Designing a nanobody against a leucine-rich repeat protein from Leptospira

A surface that mixes greasy and charged side chains poses two problems at once. A binder has to cover the hydrocarbon closely enough to displace water, while offering a partner to any charge it buries. The site considered here, on a leucine-rich repeat domain-containing protein from Leptospira borgpetersenii, has this mixture: leucines, isoleucines and phenylalanines lie among arginines and acidic residues. All structures and binding effects below are predictions, and none of the binders has been made or tested.

The target sequence, which may be one domain of the protein, is: MGRHIRTLPKEIVQLQRLQDLFLSGNRFIKLPKEIGQLQNLRELDLSENQLTNLPNEIGQLQNLRELDLSENNFSPQERKKIQNLLPNCEITWDK

The starting binder, a nanobody (VHH), is: EVQLQASGGGFVQPGGSLRLSCAASGYIDYKVSMGWFRQAPGKEREFVSAIIPGRYPDTYYADSVKGRFTISRDNSKNTVYLQMNSLRAEDTATYYCAPISVTDLLLGRTDLDYWGQGTQVTVSS

The two are predicted to dock like this:
Amino acid sequence: MGRHIRTLPKEIVQLQRLQDLFLSGNRFIKLPKEIGQLQNLRELDLSENQLTNLPNEIGQLQNLRELDLSENNFSPQERKKIQNLLPNCEITWDK
Amino acid sequence: EVQLQASGGGFVQPGGSLRLSCAASGYIDYKVSMGWFRQAPGKEREFVSAIIPGRYPDTYYADSVKGRFTISRDNSKNTVYLQMNSLRAEDTATYYCAPISVTDLLLGRTDLDYWGQGTQVTVSS
């Protein structure tokens, strides 16, 4: 189920207690760098969006164990960059 | 499409309690955030409470209800509850439940695309 929302607002920083964040099926083109402030996140679902890149600050999510990026628009170069930013995270690229 | 049904409203004296339920006629993904809203006659619909799902669900409340209302969710029944204690006359309204995206919650939006049937809460001496 898709939503008619195109950007994740920087106010996401207000959700610092979250360990799981499910954002599948939105029309996000971009994420704010503030996503890196959600230090308690363990699971982040960004599948089924329109993302082509992530901010470098995604690498600040040191507790992130699972990241679902399937059904987006990442190039092979960007996939490698994200893997290097999150070396201990299980990233789903394809479903 | 999923049909949402808010229930549990009624007539109650000030200081009383009510528990509202929001049940879906079909499947709602356990990953979907849910919110409660209310609208009194002649007033705009306003946010009451929301719950963001997860291992440790996070809850949000409008200042006017904080400490008196509690949102909770029973994933096994796909049902969201609003426990309303210490009710006041200003809580009189039709209460609605709806799925709410994290983005809409953060932006304070109340003009959501999907509304369930409301339940009337009337608090009167």

Residues are numbered sequentially along each chain, without an antibody numbering scheme. In the binder's third binding loop, CDR3, Val102 meets target Leu23, Thr103 lies against target Ile5 and Pro9, Leu106 nestles among target Pro9, Glu11, Ile12 and Leu15, and Leu107 also touches target Pro9. In CDR2, Ile52 covers target Leu15 and Leu18, while Arg55, Tyr56 and Asp58 follow the target's Arg17 to Asp20 stretch. Lys31 in CDR1 reaches target Phe22 and Asp45. This design is the initial running best. Each variant is built on the running best and compared with it, and its substitutions are kept only if it does better.

Pro53Ile with Asp104Leu gives a large predicted loss. Binder Pro53 only grazes target Asp20 and Phe22, and binder Asp104 has no stable partner. The variant cannot be placed reliably on the target, so contacts cannot explain the result. Proline restricts the backbone and may help shape CDR2, but either substitution could be responsible.

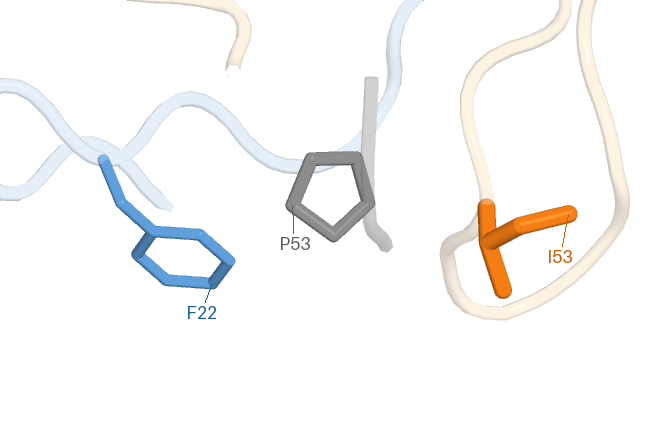
Pro53Ile near target Phe22, with the old side chain in gray, the new one in orange and the target in blue. The close-ups each come from a single predicted structure, whose polar contacts are dashed; the discussion ignores those that don't recur across predictions.

Arg55Tyr with Asp104Phe is predicted to impair binding severely. Binder Arg55 hydrogen-bonds through its backbone to target Asp20, whereas Asp104 in CDR3 makes no lasting contact. With both charges exchanged for aromatic rings, no convincing binding mode emerges. Removing a positive charge near the target's aspartate is one plausible cost.

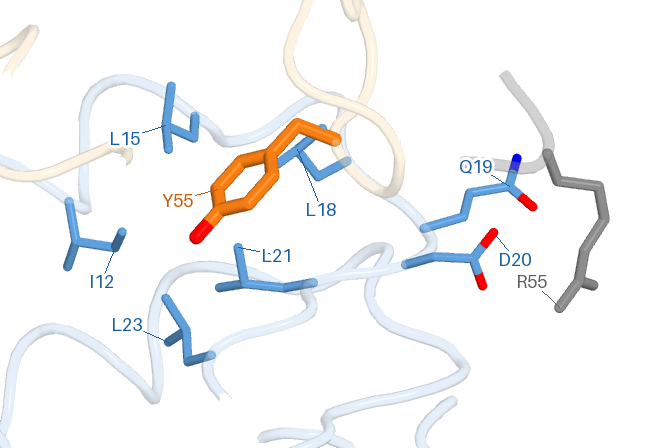
Arg55Tyr, overlaid on the earlier design's pose, with target residues including Leu18, Gln19 and Asp20.

Thr103Val with Leu107Gly makes the nanobody less likely to bind, by the model. Binder position 103 moves from target Ile5 and Pro9 to target Phe28, and glycine gives up the leucine's contact with target Pro9. Uncovering the proline ring or loosening CDR3 may account for the loss, though the two effects are not separated.

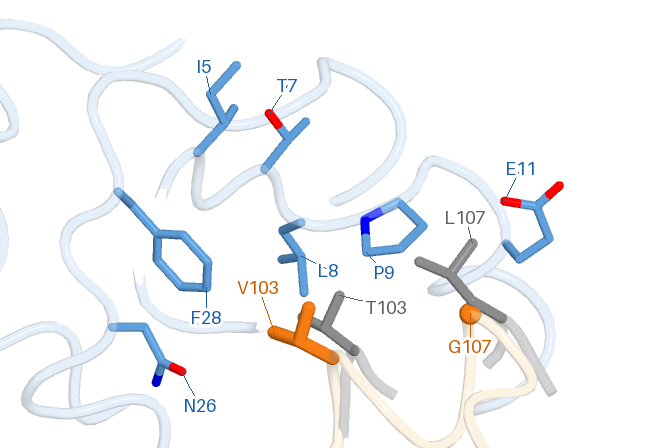
Thr103Val and Leu107Gly with target residues including Ile5, Pro9 and Phe28.

The pair Arg55Glu and Asp58Ile is predicted to be very damaging. In the running best, binder Asp58 rests against target Arg17 and Leu18 and forms a salt bridge, a close pairing of opposite charges, with that arginine. Isoleucine cannot make this bridge, and binder Glu55 might repel target Asp20. These are inferences, since the variant's position on the target is uncertain.

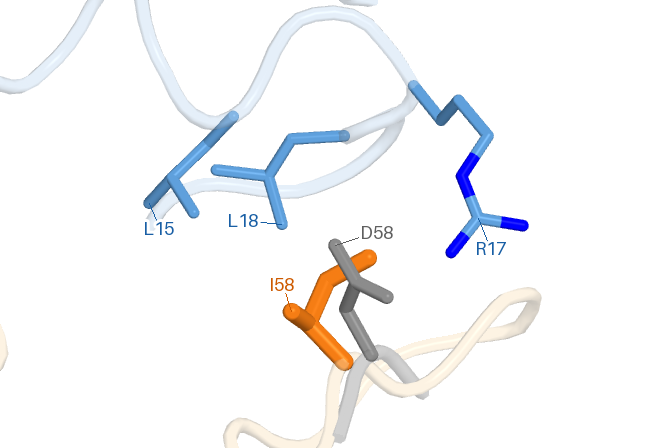
Asp58Ile beside target Leu15, Arg17 and Leu18.

Combining Leu106His with Tyr114Asp is predicted to diminish binding sharply. Binder Leu106 sits among target Pro9, Glu11, Ile12 and Leu15, while binder Tyr114 has no regular partner. No dependable complex is obtained, but a flat, polar histidine would seem a poor replacement for leucine in such largely hydrophobic surroundings.

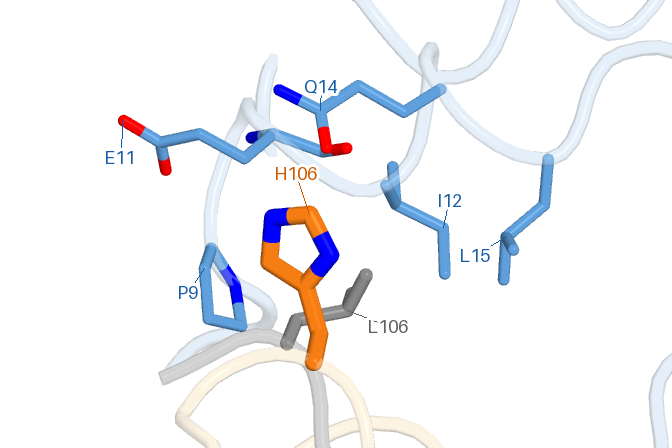
Leu106His among target Pro9, Glu11, Ile12, Gln14 and Leu15.

Lys31Asn with Asp58Glu brings a predicted loss. Binder Asn31 still touches target Phe22 but lacks the lysine's salt bridge to target Asp45. Binder Glu58 preserves the aspartate's contacts, including the bridge to target Arg17. Farther away, binder Val102 parts from target Leu23, so the cost may lie partly outside the substituted positions.

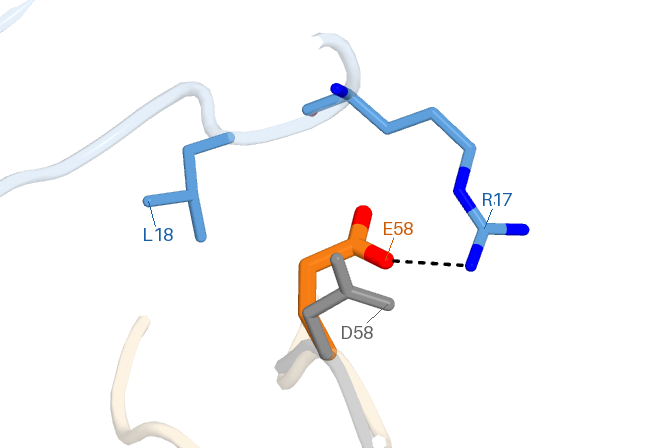
Asp58Glu beside target Arg17 and Leu18.

Lys31Arg with Tyr114Glu is predicted to be tolerated, with essentially no change, and the starting design remains the running best. Binder Arg31 stays on target Phe22 without bridging to target Asp45, and binder position 114 remains unengaged. That bridge therefore looks dispensable, at least when the positive charge is retained.

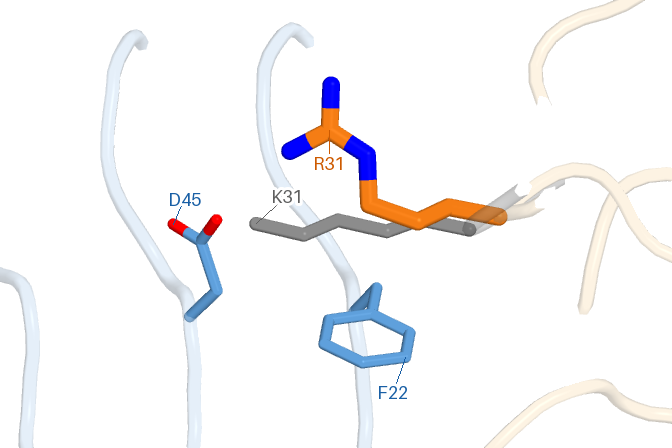
Lys31Arg with target Phe22 and Asp45.

A large predicted loss follows from Arg55Pro with Tyr114Ile. Binder Arg55 uses its backbone to bond with target Asp20, and proline both lacks an amide hydrogen and constrains the chain, so it could disrupt that arrangement. Binder Tyr114 has no stable contact to lose. Without a trustworthy model of the new complex, this explanation stays tentative.

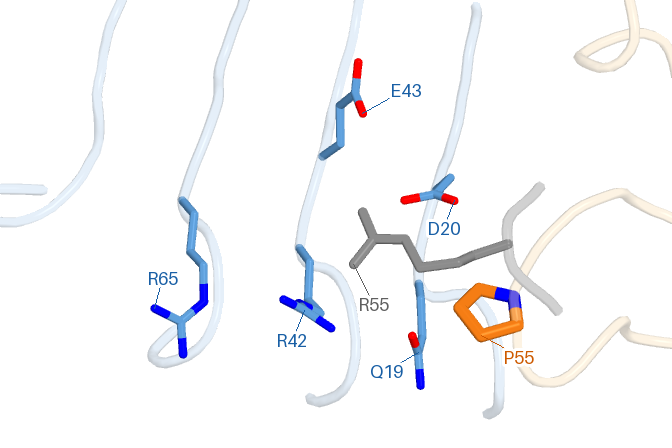
Arg55Pro with target residues including Gln19, Asp20 and Arg42.

Pro99Trp with Ser101Tyr is predicted to impair binding. Neither original CDR3 residue engages the target steadily, nor does the new tryptophan. Binder Tyr101 lies along target Met1, Gly2 and Arg3, hydrogen-bonding to the methionine's backbone, and binder Thr103 gains target Phe28. However, binder Val102 loses target Leu23. Chain ends are often mobile, so contacts there may be poor compensation for disturbed hydrophobic packing.

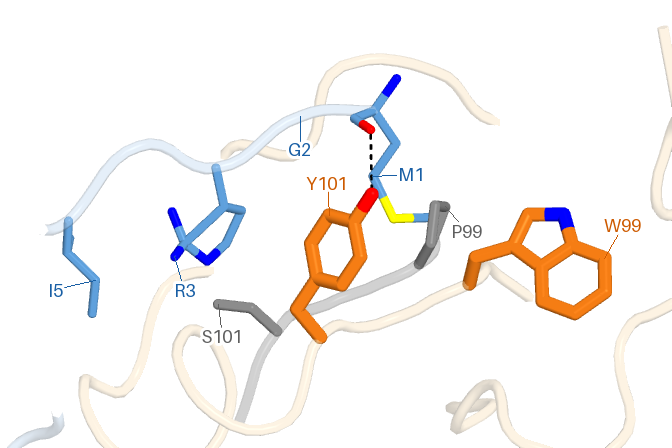
Ser101Tyr and Pro99Trp with target Met1, Gly2, Arg3 and Ile5.

With Ile52Met and Thr59Glu, binding is predicted to diminish. Binder Ile52 spans target Leu15 and Leu18, but methionine keeps only the latter, and binder Glu59 loses the threonine's faint contact with target Arg17. The nanobody shifts, bringing its Leu107 onto target Ile5 and taking its Val102 off target Leu23. Isoleucine's particular shape may suit the leucine pair better than a flexible methionine does.

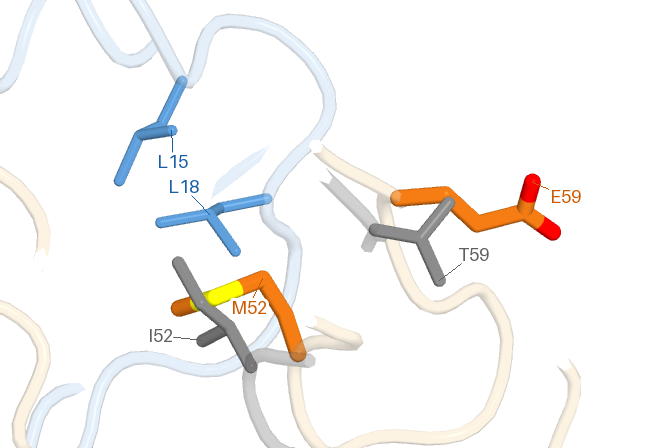
Ile52Met and Thr59Glu with target Leu15 and Leu18.

Tyr56Ser with Asp113Arg yields a predicted gain and becomes the running best. Binder Ser56 keeps the tyrosine's contact with target Gln19 and adds a hydrogen bond to the backbone of target Arg17. Its neighbor Arg55 now also lies against target Gln19, suggesting that the small hydroxyl-bearing residue lets CDR2 settle more closely. Binder position 113 has no stable contact before or after, although its charge reversal could contribute at a distance. Both substitutions are carried forward.

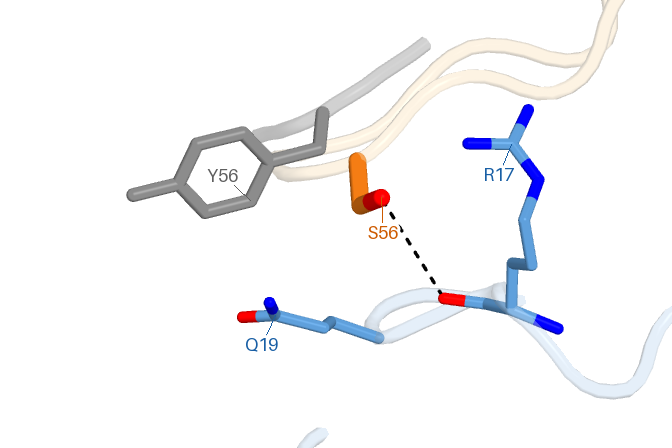
Tyr56Ser beside target Arg17 and Gln19.

Ser56Asn with Thr103Trp is predicted to be strongly damaging. Binder Asn56 retains target Gln19 but loses the hydrogen bond to the target's Arg17 backbone. The tryptophan adds target Leu8 and Phe28 to the threonine's contacts, and binder Asp58 gains contact with target Arg17. Yet binder Val102 leaves target Leu23, and binder Leu106 leaves target Pro9. The bulky ring may gain its surface by displacing its neighbors.

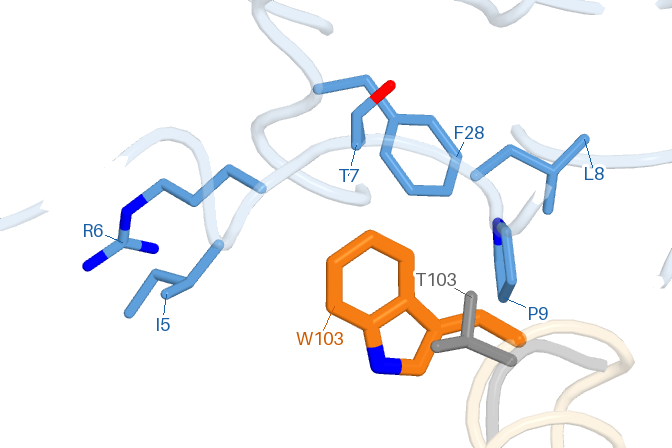
Thr103Trp with target residues including Ile5, Leu8, Pro9 and Phe28.

The variant carrying Arg55Tyr and Ser56Gly is less likely to bind, by the model. In the running best, binder Arg55 lies against target Gln19, Asp20 and Arg42 and forms a salt bridge with the aspartate. Tyrosine preserves only the backbone hydrogen bond to target Asp20, while glycine loses the serine's hold on target Arg17 and Gln19. The backbone bond apparently cannot stand in for these side chains.

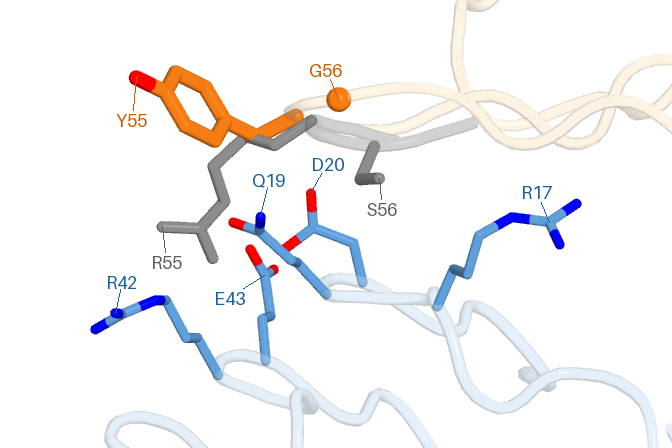
Arg55Tyr and Ser56Gly with target residues including Arg17, Gln19, Asp20 and Arg42.

Ile52Phe together with Gly54Leu produces a large predicted loss. Binder Phe52 keeps target Leu18 but loses Leu15, and binder Leu54 finds no stable partner where glycine brushes target Asp20 and Phe22. Although binder Asp58 gains target Arg17, binder Arg55 loses both target Gln19 and its backbone bond to target Asp20, and binder Val102 loses target Leu23. The added bulk probably unseats CDR2.

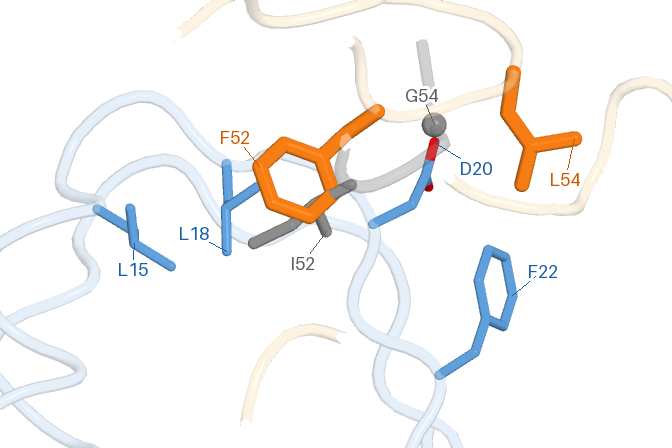
Ile52Phe and Gly54Leu with target Leu15, Leu18, Asp20 and Phe22.

Arg55Asn with Leu106Ile is predicted to diminish binding. Binder Ile106 touches the same target residues as the leucine. Binder Asn55 keeps the backbone bond to target Asp20 but loses the arginine's salt bridge and packing, and binder Val102 separates from target Leu23. The contacts point toward the shorter, neutral asparagine, though a cost from isoleucine's different branching cannot be excluded.

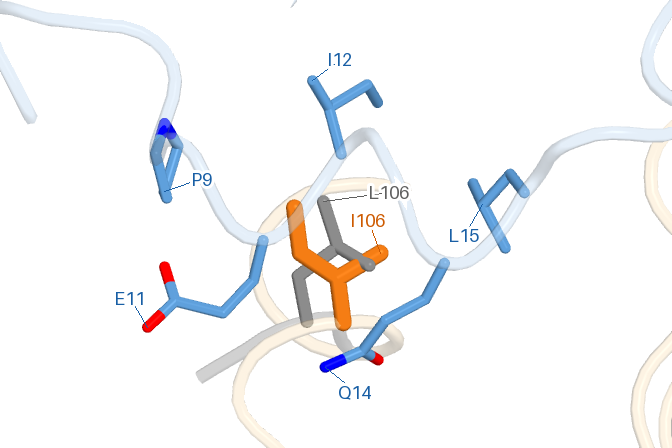
Leu106Ile among target Pro9, Glu11, Ile12, Gln14 and Leu15.

Pro53Leu and Arg109Tyr make binding much less likely, by the model. Leucine loses the proline's light touch on target Asp20 and Phe22, while position 109 in CDR3 trades target Ile5 for Arg3. Binder Asp58 and Thr59 pick up interactions with target Arg17, but binder Lys31, Ile52 and Arg55 lose their links to target Asp45, Leu15 and Gln19, respectively. Such widespread rearrangement fits a structural role for the proline without proving one.

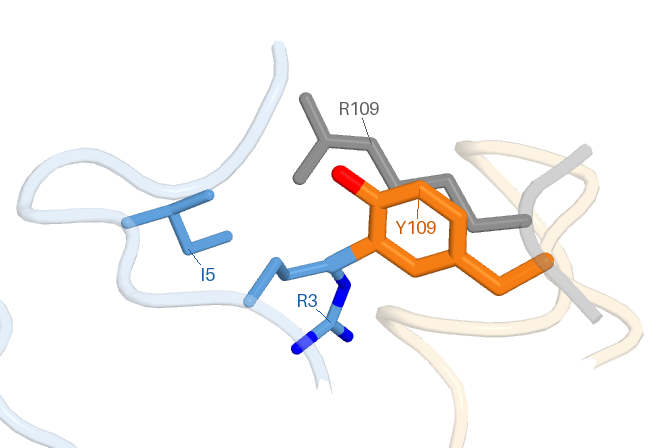
Arg109Tyr beside target Arg3 and Ile5.

Asp58Glu with Thr103Val is predicted to improve binding, and both substitutions join the running best. Binder Asp58 by now only skims target Gln14, Leu15 and Leu18. Glutamate, one carbon longer, rests on target Leu15 and forms a salt bridge with target Arg17. Binder Val103 replaces threonine's hydroxyl with a methyl group, keeping target Ile5 and Pro9 and adding Phe28, a sensible match for this nonpolar patch. Each substitution appears earlier in a predicted loss, with a different partner and background, so a pair's outcome is no verdict on either member.

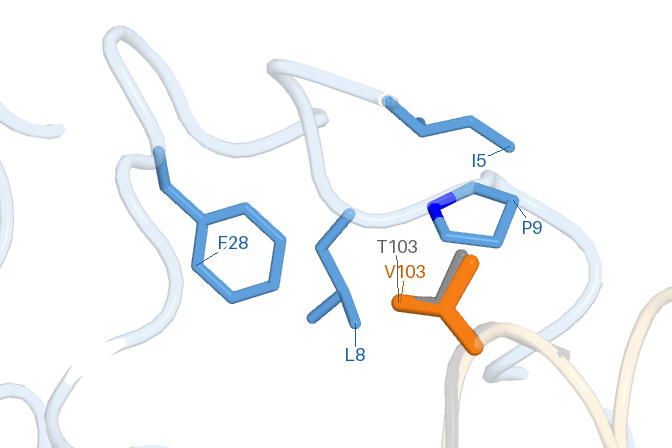
Thr103Val with target Ile5, Leu8, Pro9 and Phe28.

Arg55Ile with Val102Ile is predicted to impair binding greatly. Binder Ile102 covers target Leu21 and Leu23 just as valine does, but binder Ile55 retains only the backbone bond to target Asp20. Binder Ser56 loses its hydrogen bond and Leu106 slips off target Pro9, while binder Glu58 moves from target Leu15 to Leu18 and framework Tyr60 meets target Leu15. Losing the arginine's salt bridge and packing is the likelier cause, even though this also removes a positive charge close to target Arg42.

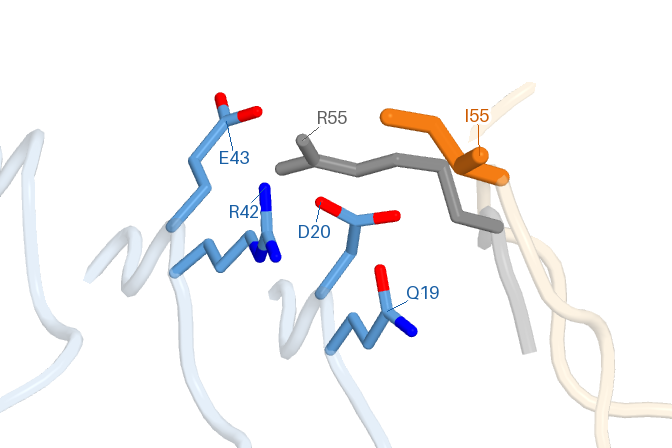
Arg55Ile with target Gln19, Asp20, Arg42 and Glu43.

For Ile52Thr with Glu58Pro, the predicted loss is large. Binder Thr52 holds target Leu18 but not Leu15, and binder Pro58 touches target Arg17 and Leu18 without a salt bridge. Binder Pro53, Thr59 and Tyr60 gain interactions with target Phe22, Arg17 and Leu15, respectively. These apparently do not compensate, as binder Arg55 also comes away from target Gln19 and Arg42, and binder Ser56 loses its hydrogen bond.

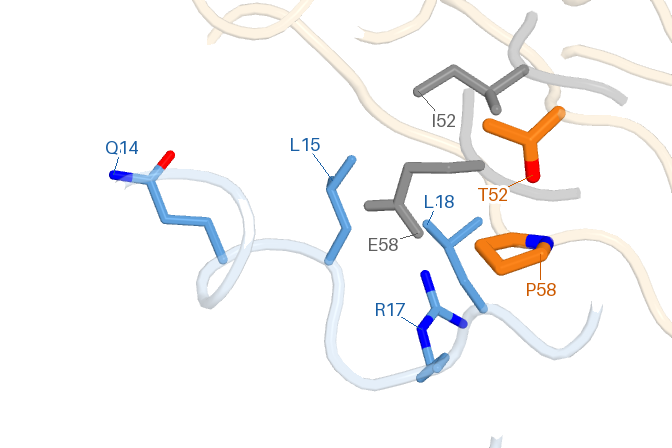
Glu58Pro and Ile52Thr with target Gln14, Leu15, Arg17 and Leu18.

The best design overall carries Tyr56Ser, Asp58Glu, Thr103Val and Asp113Arg. It shows a large predicted gain over the start, with moderate confidence in the modelled interface. Its sequence is: EVQLQASGGGFVQPGGSLRLSCAASGYIDYKVSMGWFRQAPGKEREFVSAIIPGRSPETYYADSVKGRFTISRDNSKNTVYLQMNSLRAEDTATYYCAPISVVDLLLGRTDLRYWGQGTQVTVSS

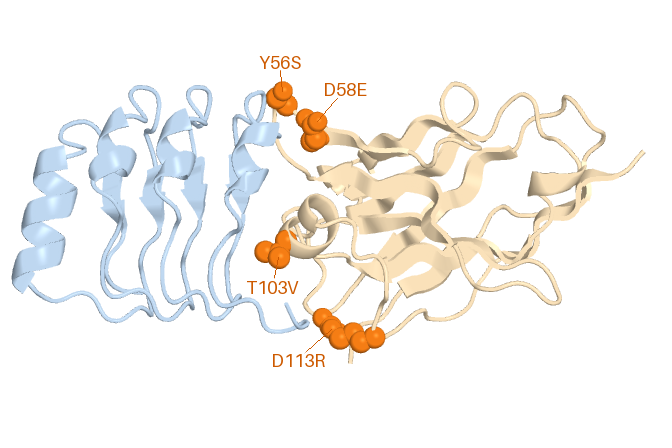
The whole final complex, with the target in pale blue, the binder in pale orange and the side chains that differ from the start as orange spheres.

On the target's hydrophobic surface, the predictions favor moderately sized aliphatic side chains. Binder Ile52 covers target Leu15 and Leu18, binder Val102 covers target Leu21 and Leu23, and binder Val103 meets target Ile5, Pro9 and Phe28. Binder Leu106 lies along the target's short helix, with binder Leu107 beside it on target Pro9. Contact with target Leu23 deserves watching, because it disappears in many predicted losses, even when the substitutions are in another loop.

Along the polar stretch, the predictions favor arginine at binder position 55 for target Asp20, a small hydrogen-bonding serine at 56 for the backbone of target Arg17, and glutamate at 58 for that arginine's charge. Lysine or arginine appears acceptable at binder position 31, against target Phe22. Binder Arg113 has no clear role and ends up near a like charge, target Arg3.

The predictions disfavor replacing binder Ile52, Pro53 or Arg55, adding bulk at positions 54 or 103, making 106 polar, or removing the side chain at 107. Because every variant changes two residues, these preferences remain inferences. Taken together, they favor modest adjustments that leave neighboring contacts intact over large side chains that reach more of the target at their neighbors' expense.